Substitutions in a minibinder against a CBM6 domain-containing protein

The target was a CBM6 domain-containing protein from Melissococcus plutonius, possibly a single domain of it: MQLGADQAYGGSVYQEIQLPKGKYHFCLDKNSLGDLDIAKVIIQDGKRKTYEFSLKEKTNGWQTKEWKDIEITSGKAKIGLYVKSKTGGHYLKIDNLSLTKQTDE

The starting design was an 81-residue minibinder: STLYLVIPIPPGTTVGVDLWYGDQVVELKIRREDDRNRATVIVRLDDGREYELDLRSRRRDGTIRLRIELPDGSVIIIIIQ

Computed backbone of the complex, before any changes:
């Protein structure tokens, strides 16, 4: 996924999914030159807890980001990507996004 | 002036998209049909106008291209993979 423009812009992309209750491992690959005013992922456990993960850090090429111990108790999650840039030419690229139930082993 | 969104949407999946470009807001709901060559897109503009688009891929890989021209001449291009 890629979002960008030649002028100031903003955008959100979101999806709701059904998944079993449990603890989850969230991963993605990102490529960003930085200078985004907003860059984050939000994961909502139904209408309960909200997790917010910043993506503002500049990367030199593709970099994997991961977060563990995300608790889903409602049987569904809303995953949203939020980006805003006050200037053009600043992109955010996201790939290999996954939300995987953790195992105890 | 152009805003580009390239987004993978699996068949049978619906994605919400809100875009802010210049002084304009565009809301979209994109449903990739079970037929991977088709998508239904609902587009809502700032003035409350709403359009339902039934899009079909013209490419062997199933990619669907949507171009929205805004009143100020700005263009939004969405590529559904």

The site spanned target residues M1 to Q15, with Y91 nearby. It consisted mainly of two stretches of strand joined by a loop at D6, Q7 and A8. The binder's first strand paired with one stretch, its T2, Y4 and V6 forming backbone hydrogen bonds with target D6, G4 and Q2, respectively. Its second strand paired with the other, G16, D18 and W20 bonding to target Y14, S12 and G10. Between these rungs, binder side chains met target M1, L3, A5, Y9 and V13.

All structures and binding effects described here were computed, and none was measured. Each candidate was made from the best design so far, the incumbent, and compared with it. Substitutions always refer to the binder.

1. The predicted affinity conferred by Y21F exceeded that of the incumbent, the starting design. In the binder's second strand, Y21 had rested against target A5, Q7 and Y9 and formed a hydrogen bond with target D6. Phenylalanine, which lacks the hydroxyl, gave up that bond but kept the packing. Binder S1 also gained a hydrogen bond to target Q7, and binder L5 reached target M1. The ring appeared to be the useful part, perhaps because a hydroxyl at an interface must repay the cost of leaving water. Y21F was carried forward.

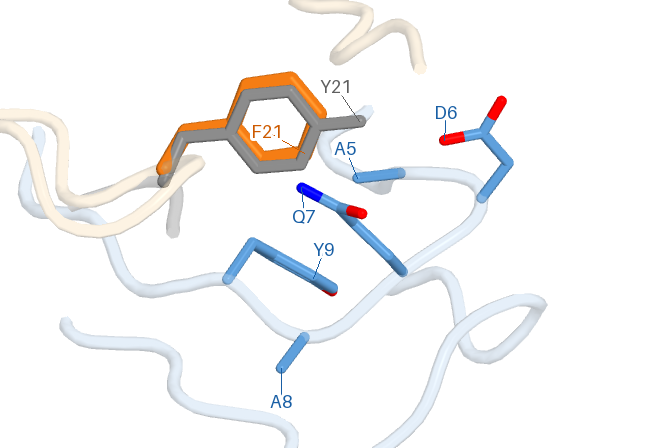
Y21F beside target A5, D6, Q7 and Y9, with the old side chain in gray, the new one in orange and the target's residues in blue. The close-ups each come from a single predicted structure, whose polar contacts are dashed; the discussion ignores those that don't recur across predictions.

2. W20D/K29R: a better binder, by prediction. Binder W20 had covered target G10 and G11. The much smaller aspartate kept the backbone bond and the contact with G10 but no longer touched G11. In the third strand, K29 had been hydrogen-bonded to target Y14, whereas arginine found no lasting partner on the target. Binder D18 now bonded to Y14 and lay against it. That exchange may have helped, although neither substitution could be credited alone. Both entered the incumbent.

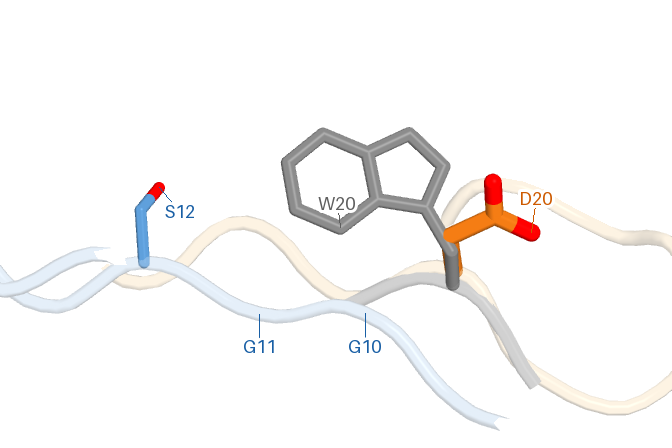
W20D with target G10, G11 and S12.

3. The I7V variant was no different from the incumbent in modelled binding. Binder I7, in the first strand, had leaned on target V13, and valine, one carbon shorter, only grazed it. Next door, binder V6 picked up a contact with target Q2. Either the contact at position 7 contributed little or the new one made up for it. The incumbent kept I7.

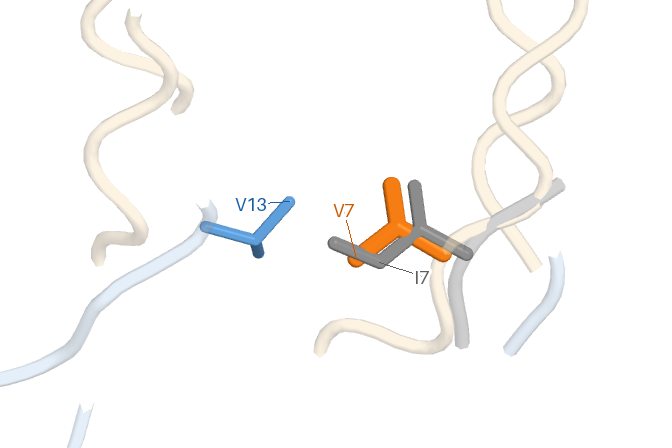
I7V with target V13.

4. The affinity expected from D18P/D72P fell far below that of the incumbent, and no reliable bound structure emerged. Binder D18 had paired with the backbone of target S12 while engaging target Y14. Loop residue D72 had made no sustained contact with the target. Proline has no amide hydrogen to donate and fits poorly within a paired strand, so D18P was the likelier cause, though an effect of D72P on the binder's fold could not be excluded. Both were discarded.

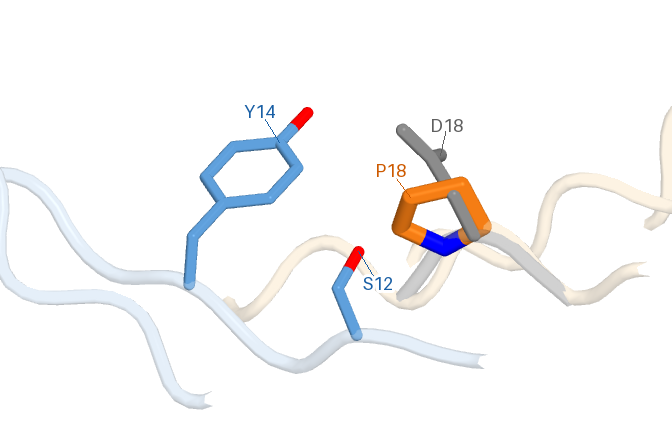
D18P with target S12 and Y14.

5. L5R: a far worse binder in the prediction, with no dependable placement on the target. Leucine in the binder's first strand had nestled among target M1, L3 and V13, all hydrophobic. Arginine would bring a charge into this patch, where it would have to shed water with little to compensate. That mismatch plausibly undid the interface, and L5 was retained.

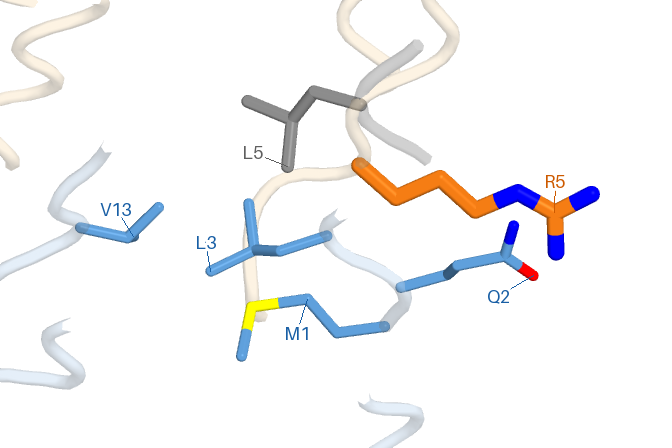
L5R with target M1, Q2, L3 and V13.

6. The D20F variant was predicted to bind about as well as the incumbent. Like aspartate, phenylalanine kept the backbone bond to target G10 and sat against that residue. Nearby, binder D18 lost its hydrogen bond to target Y14. Since a small acid and a large nonpolar ring served equally, position 20 seemed to work mainly through its backbone. The incumbent kept D20.

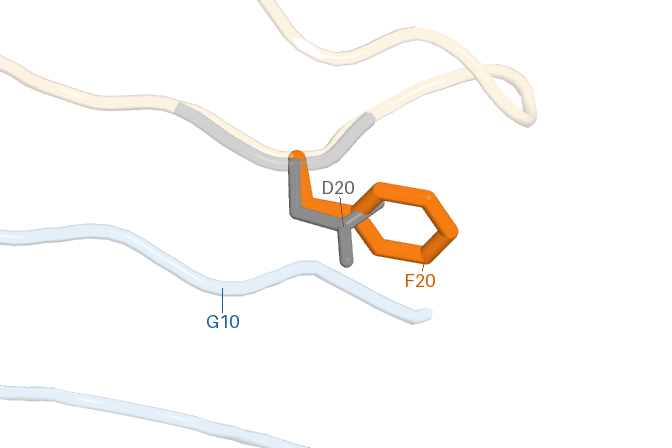
D20F with target G10.

7. The computed affinity conferred by F21D trailed that of the incumbent by a wide margin. The binder's ring had covered target A5, Q7 and Y9, and aspartate replaced all of this with a hydrogen bond to Q7 involving the backbone. The losses spread, as binder L3 parted from target L3 and binder D18 from target Y14. A short, charged side chain probably could not fill the space of the ring, leaving the neighbouring contacts less well supported. F21 stayed.

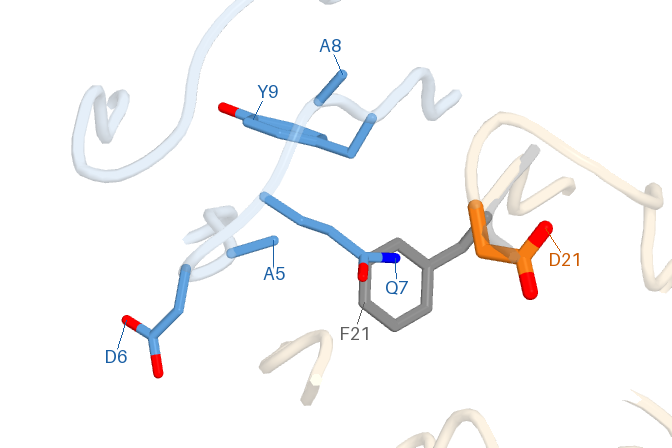
F21D with target A5, D6, Q7 and Y9.

8. D34R: a better binder, according to the computation. This position lay in a binder loop away from the site, and neither aspartate nor arginine held a persistent contact with the target, so the contacts did not explain the gain. Reversing the charge might have altered long-range electrostatics or the loop's conformation, but that was conjecture. D34R joined the incumbent.

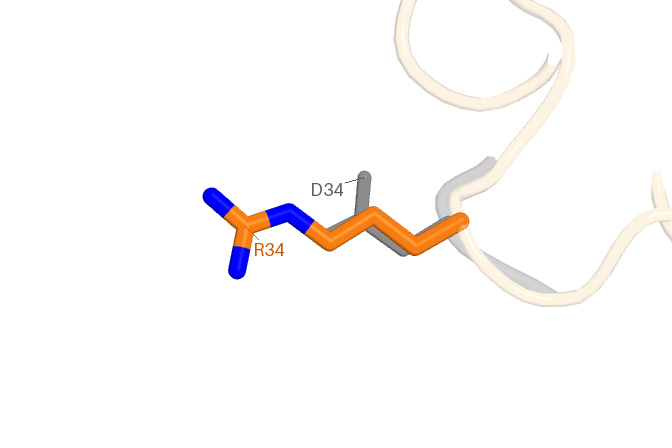
D34R, with no target residue close enough to be drawn.

9. The V6E/I7V variant was roughly level with the incumbent in expected binding. Glutamate preserved the backbone bond that binder V6 had made with target Q2. At position 7, both isoleucine and valine now only brushed target V13. Binder Y4 gained contact with target Q2, and binder V15 with target Q15. Side chains alternate between the faces of a strand, which may explain why a charge was tolerated at position 6 but not at position 5. Neither substitution was kept.

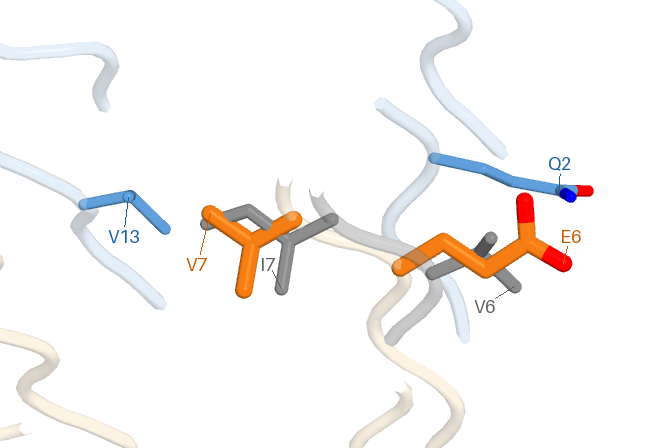
V6E/I7V with target Q2 and V13.

10. The predicted affinity conferred by V15E/V17I lay far below that of the incumbent. In the second strand, binder V15 had only skimmed target V13 and Y14, whereas glutamate pressed against V13. Isoleucine at 17 touched V13 as valine had, and binder F21 added a contact with target Y9. More contact therefore did not mean a better design. A carboxylate against a hydrophobic side chain may have been costly, or the larger isoleucine may have crowded the interface. The candidate could not separate these effects and was dropped.

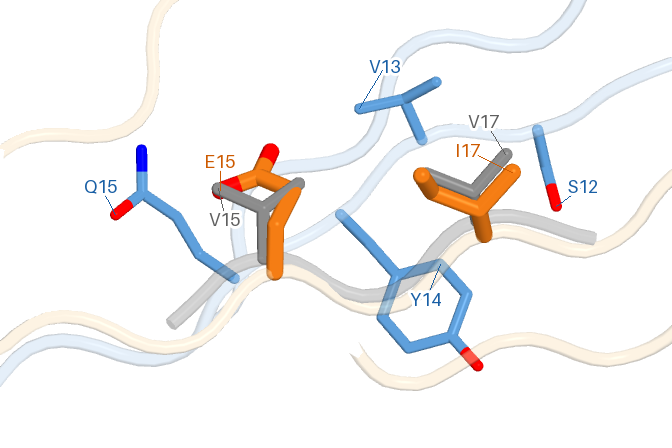
V15E/V17I with target S12, V13, Y14 and Q15.

11. T2A/D18L: a worse binder, as modelled. Alanine in the first strand preserved the hydrogen bonding of binder T2 to target D6. Leucine at 18 maintained the backbone pairing with target S12 but lost both the hydrogen bond and the packing that aspartate had with target Y14. The visible loss thus pointed to position 18, although T2A might also have contributed, since threonine favors strands more than alanine does. The incumbent was unchanged.

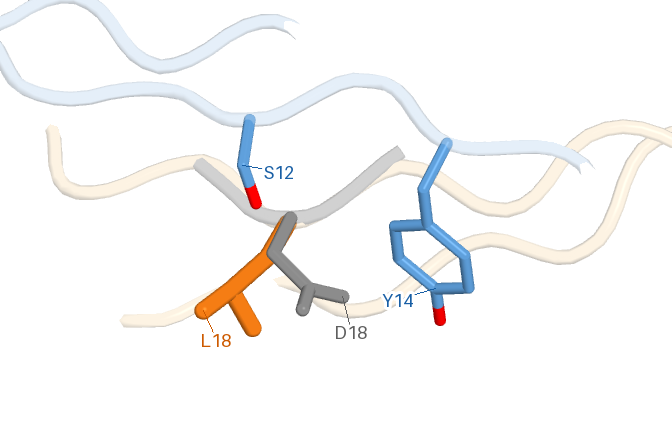
D18L with target S12 and Y14.

12. The D18Y/F21L variant was predicted to be a much weaker binder than the incumbent. Tyrosine at 18, like leucine before it, kept the backbone bond to target S12 without engaging target Y14. Leucine at 21 lost the ring's packing against target A5 and Q7, leaving a hydrogen bond to Q7 involving the backbone, much as aspartate had. This suggested that position 21 needed a broad, flat side chain as well as a nonpolar one, though the two substitutions' shares of the loss were unknown. Neither was adopted.

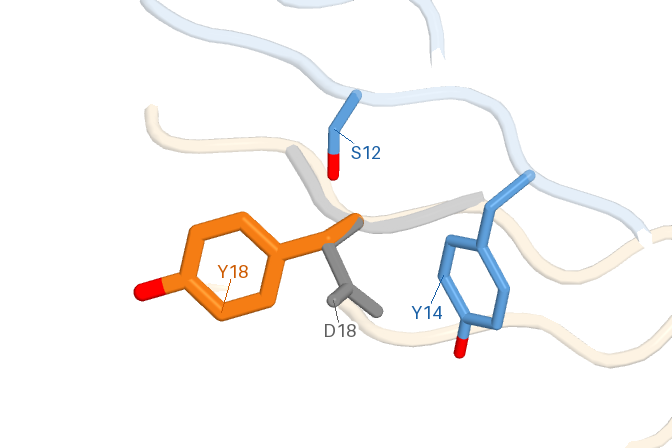
D18Y with target S12 and Y14.

13. The modelled affinity conferred by P8A/G16P fell far short of the incumbent's, and the complex could not be predicted with confidence. Binder P8 had lain against target M1 at the end of the first strand, and binder G16 had paired with the backbone of target Y14. As with D18P, a proline had entered a hydrogen-bonded position of the second strand and probably disrupted the pairing. Shrinking P8 may have added to the damage. Both were set aside.

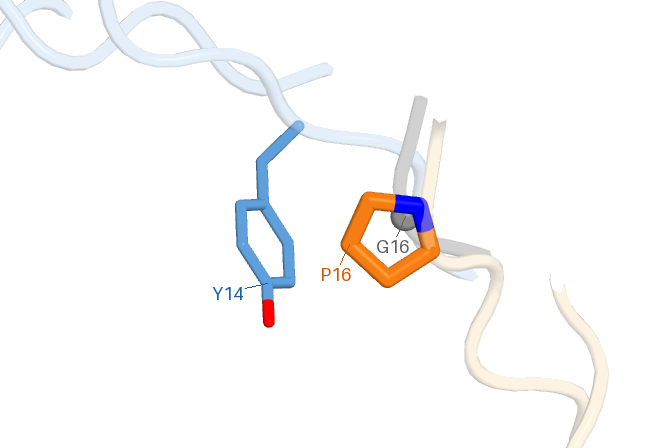
G16P with target Y14.

14. L3A: a far worse binder, by computation. The leucine in the binder's first strand had reached target L3, A5 and Y9. Alanine made only glancing contact with target G4 and A5. Its methyl group presumably left a hollow where the leucine had buried hydrophobic surface. The incumbent retained its leucine.

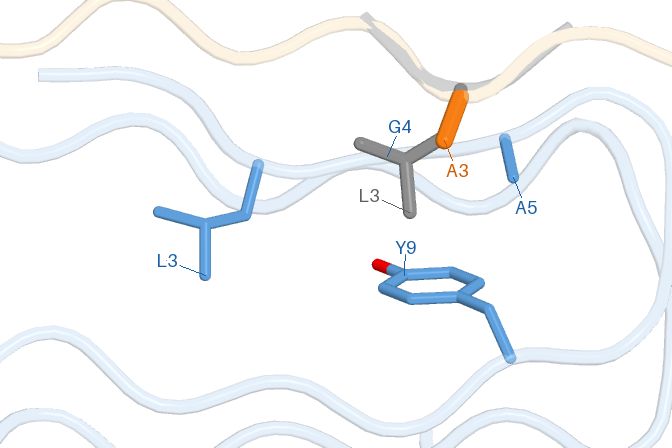
L3A with target L3, G4, A5 and Y9.

15. The L3F variant was a weaker binder than the incumbent in the prediction. Phenylalanine kept the leucine's contacts with target L3, A5 and Y9 and added target G4, but binder F21 lost touch with target Q7. Positions 3 and 21 both abutted target A5, so a larger residue at one may have nudged the other. Excess bulk appeared less costly than the cavity left by alanine, but leucine remained in place.

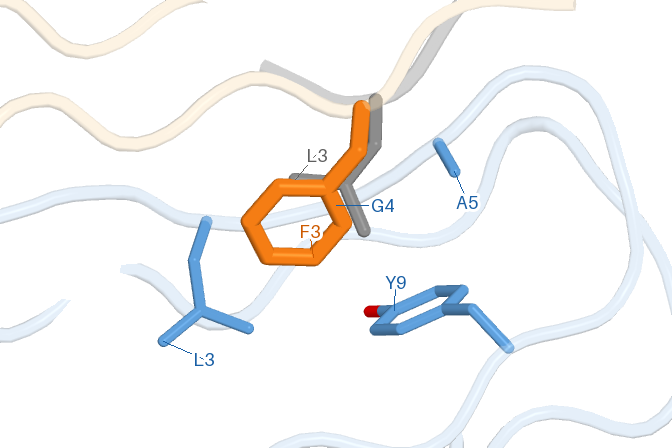
L3F with target L3, G4, A5 and Y9.

16. The affinity expected from G22A/I77R surpassed that of the incumbent. Binder G22, in the loop after the second strand, had lightly touched target Q7, and alanine made no lasting contact. Position 77, in the seventh strand, had none with either isoleucine or arginine. The contacts therefore offered no explanation. A stiffer loop or a change in surface charge was conceivable, but neither substitution was tested alone. Both were carried forward.

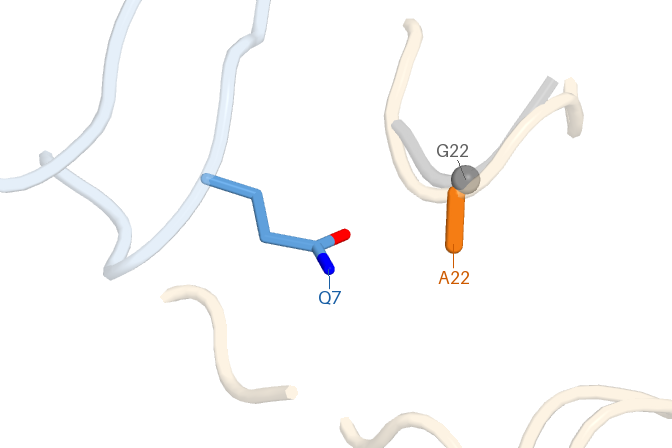
G22A with target Q7.

17. L3E: a far worse binder, as predicted against the updated incumbent. Glutamate touched target A5 but lost the leucine's contacts with target L3 and Y9. Binder S1 also let go of target Q7, while binder L5 gained contact with target V13. A charged group probably suited this nonpolar space poorly. Together with L3A and L3F, the result suggested that both size and hydrophobicity mattered here. L3E was discarded.

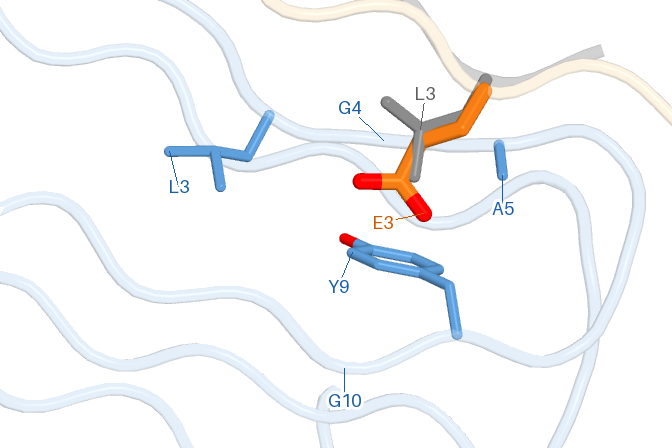
L3E with target L3, G4, A5, Y9 and G10.

The best design overall came from candidate 16 and carried W20D/Y21F/G22A/K29R/D34R/I77R. Its interface was modelled with confidence, and it was predicted to bind far better than the starting design.

Its sequence was: STLYLVIPIPPGTTVGVDLDFADQVVELRIRRERDRNRATVIVRLDDGREYELDLRSRRRDGTIRLRIELPDGSVIRIIIQ

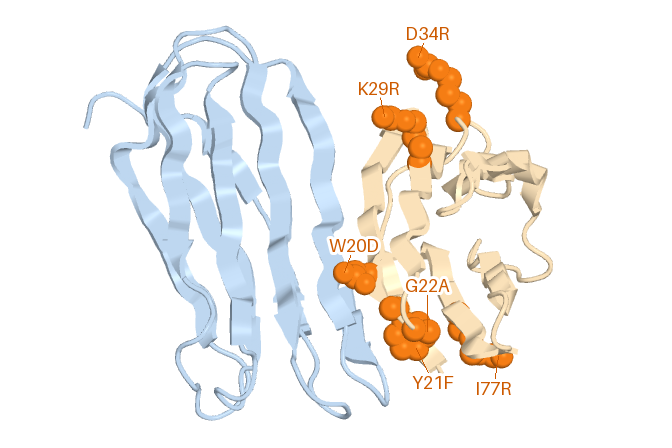
The final complex, with the target in pale blue, the binder in pale orange and the side chains that differ from the start as orange spheres.

For this target, the predictions favored a binder that paired a strand with each side of the site, through the backbones of binder positions 2, 4 and 6 and of 16, 18 and 20. Both candidates that put proline into these rungs lost a reliable bound structure. Positions 6 and 20 otherwise accepted quite different side chains, and position 7 tolerated valine.

Between the strands, the predictions favored well-fitted hydrophobic residues: leucine at binder position 3 against target L3, A5 and Y9, leucine at 5 beside target L3, and phenylalanine at 21 over target A5 and Y9. They argued against charge at any of these positions, and against shrinking or enlarging position 3. With less certainty, because the substitutions came in pairs, they favored aspartate at 18 beside target Y14, valines at 15 and 17 near target V13, and proline at 8 against target M1. D34R and G22A/I77R also improved predicted binding, but made no lasting contact with the target and so offered no clear rule.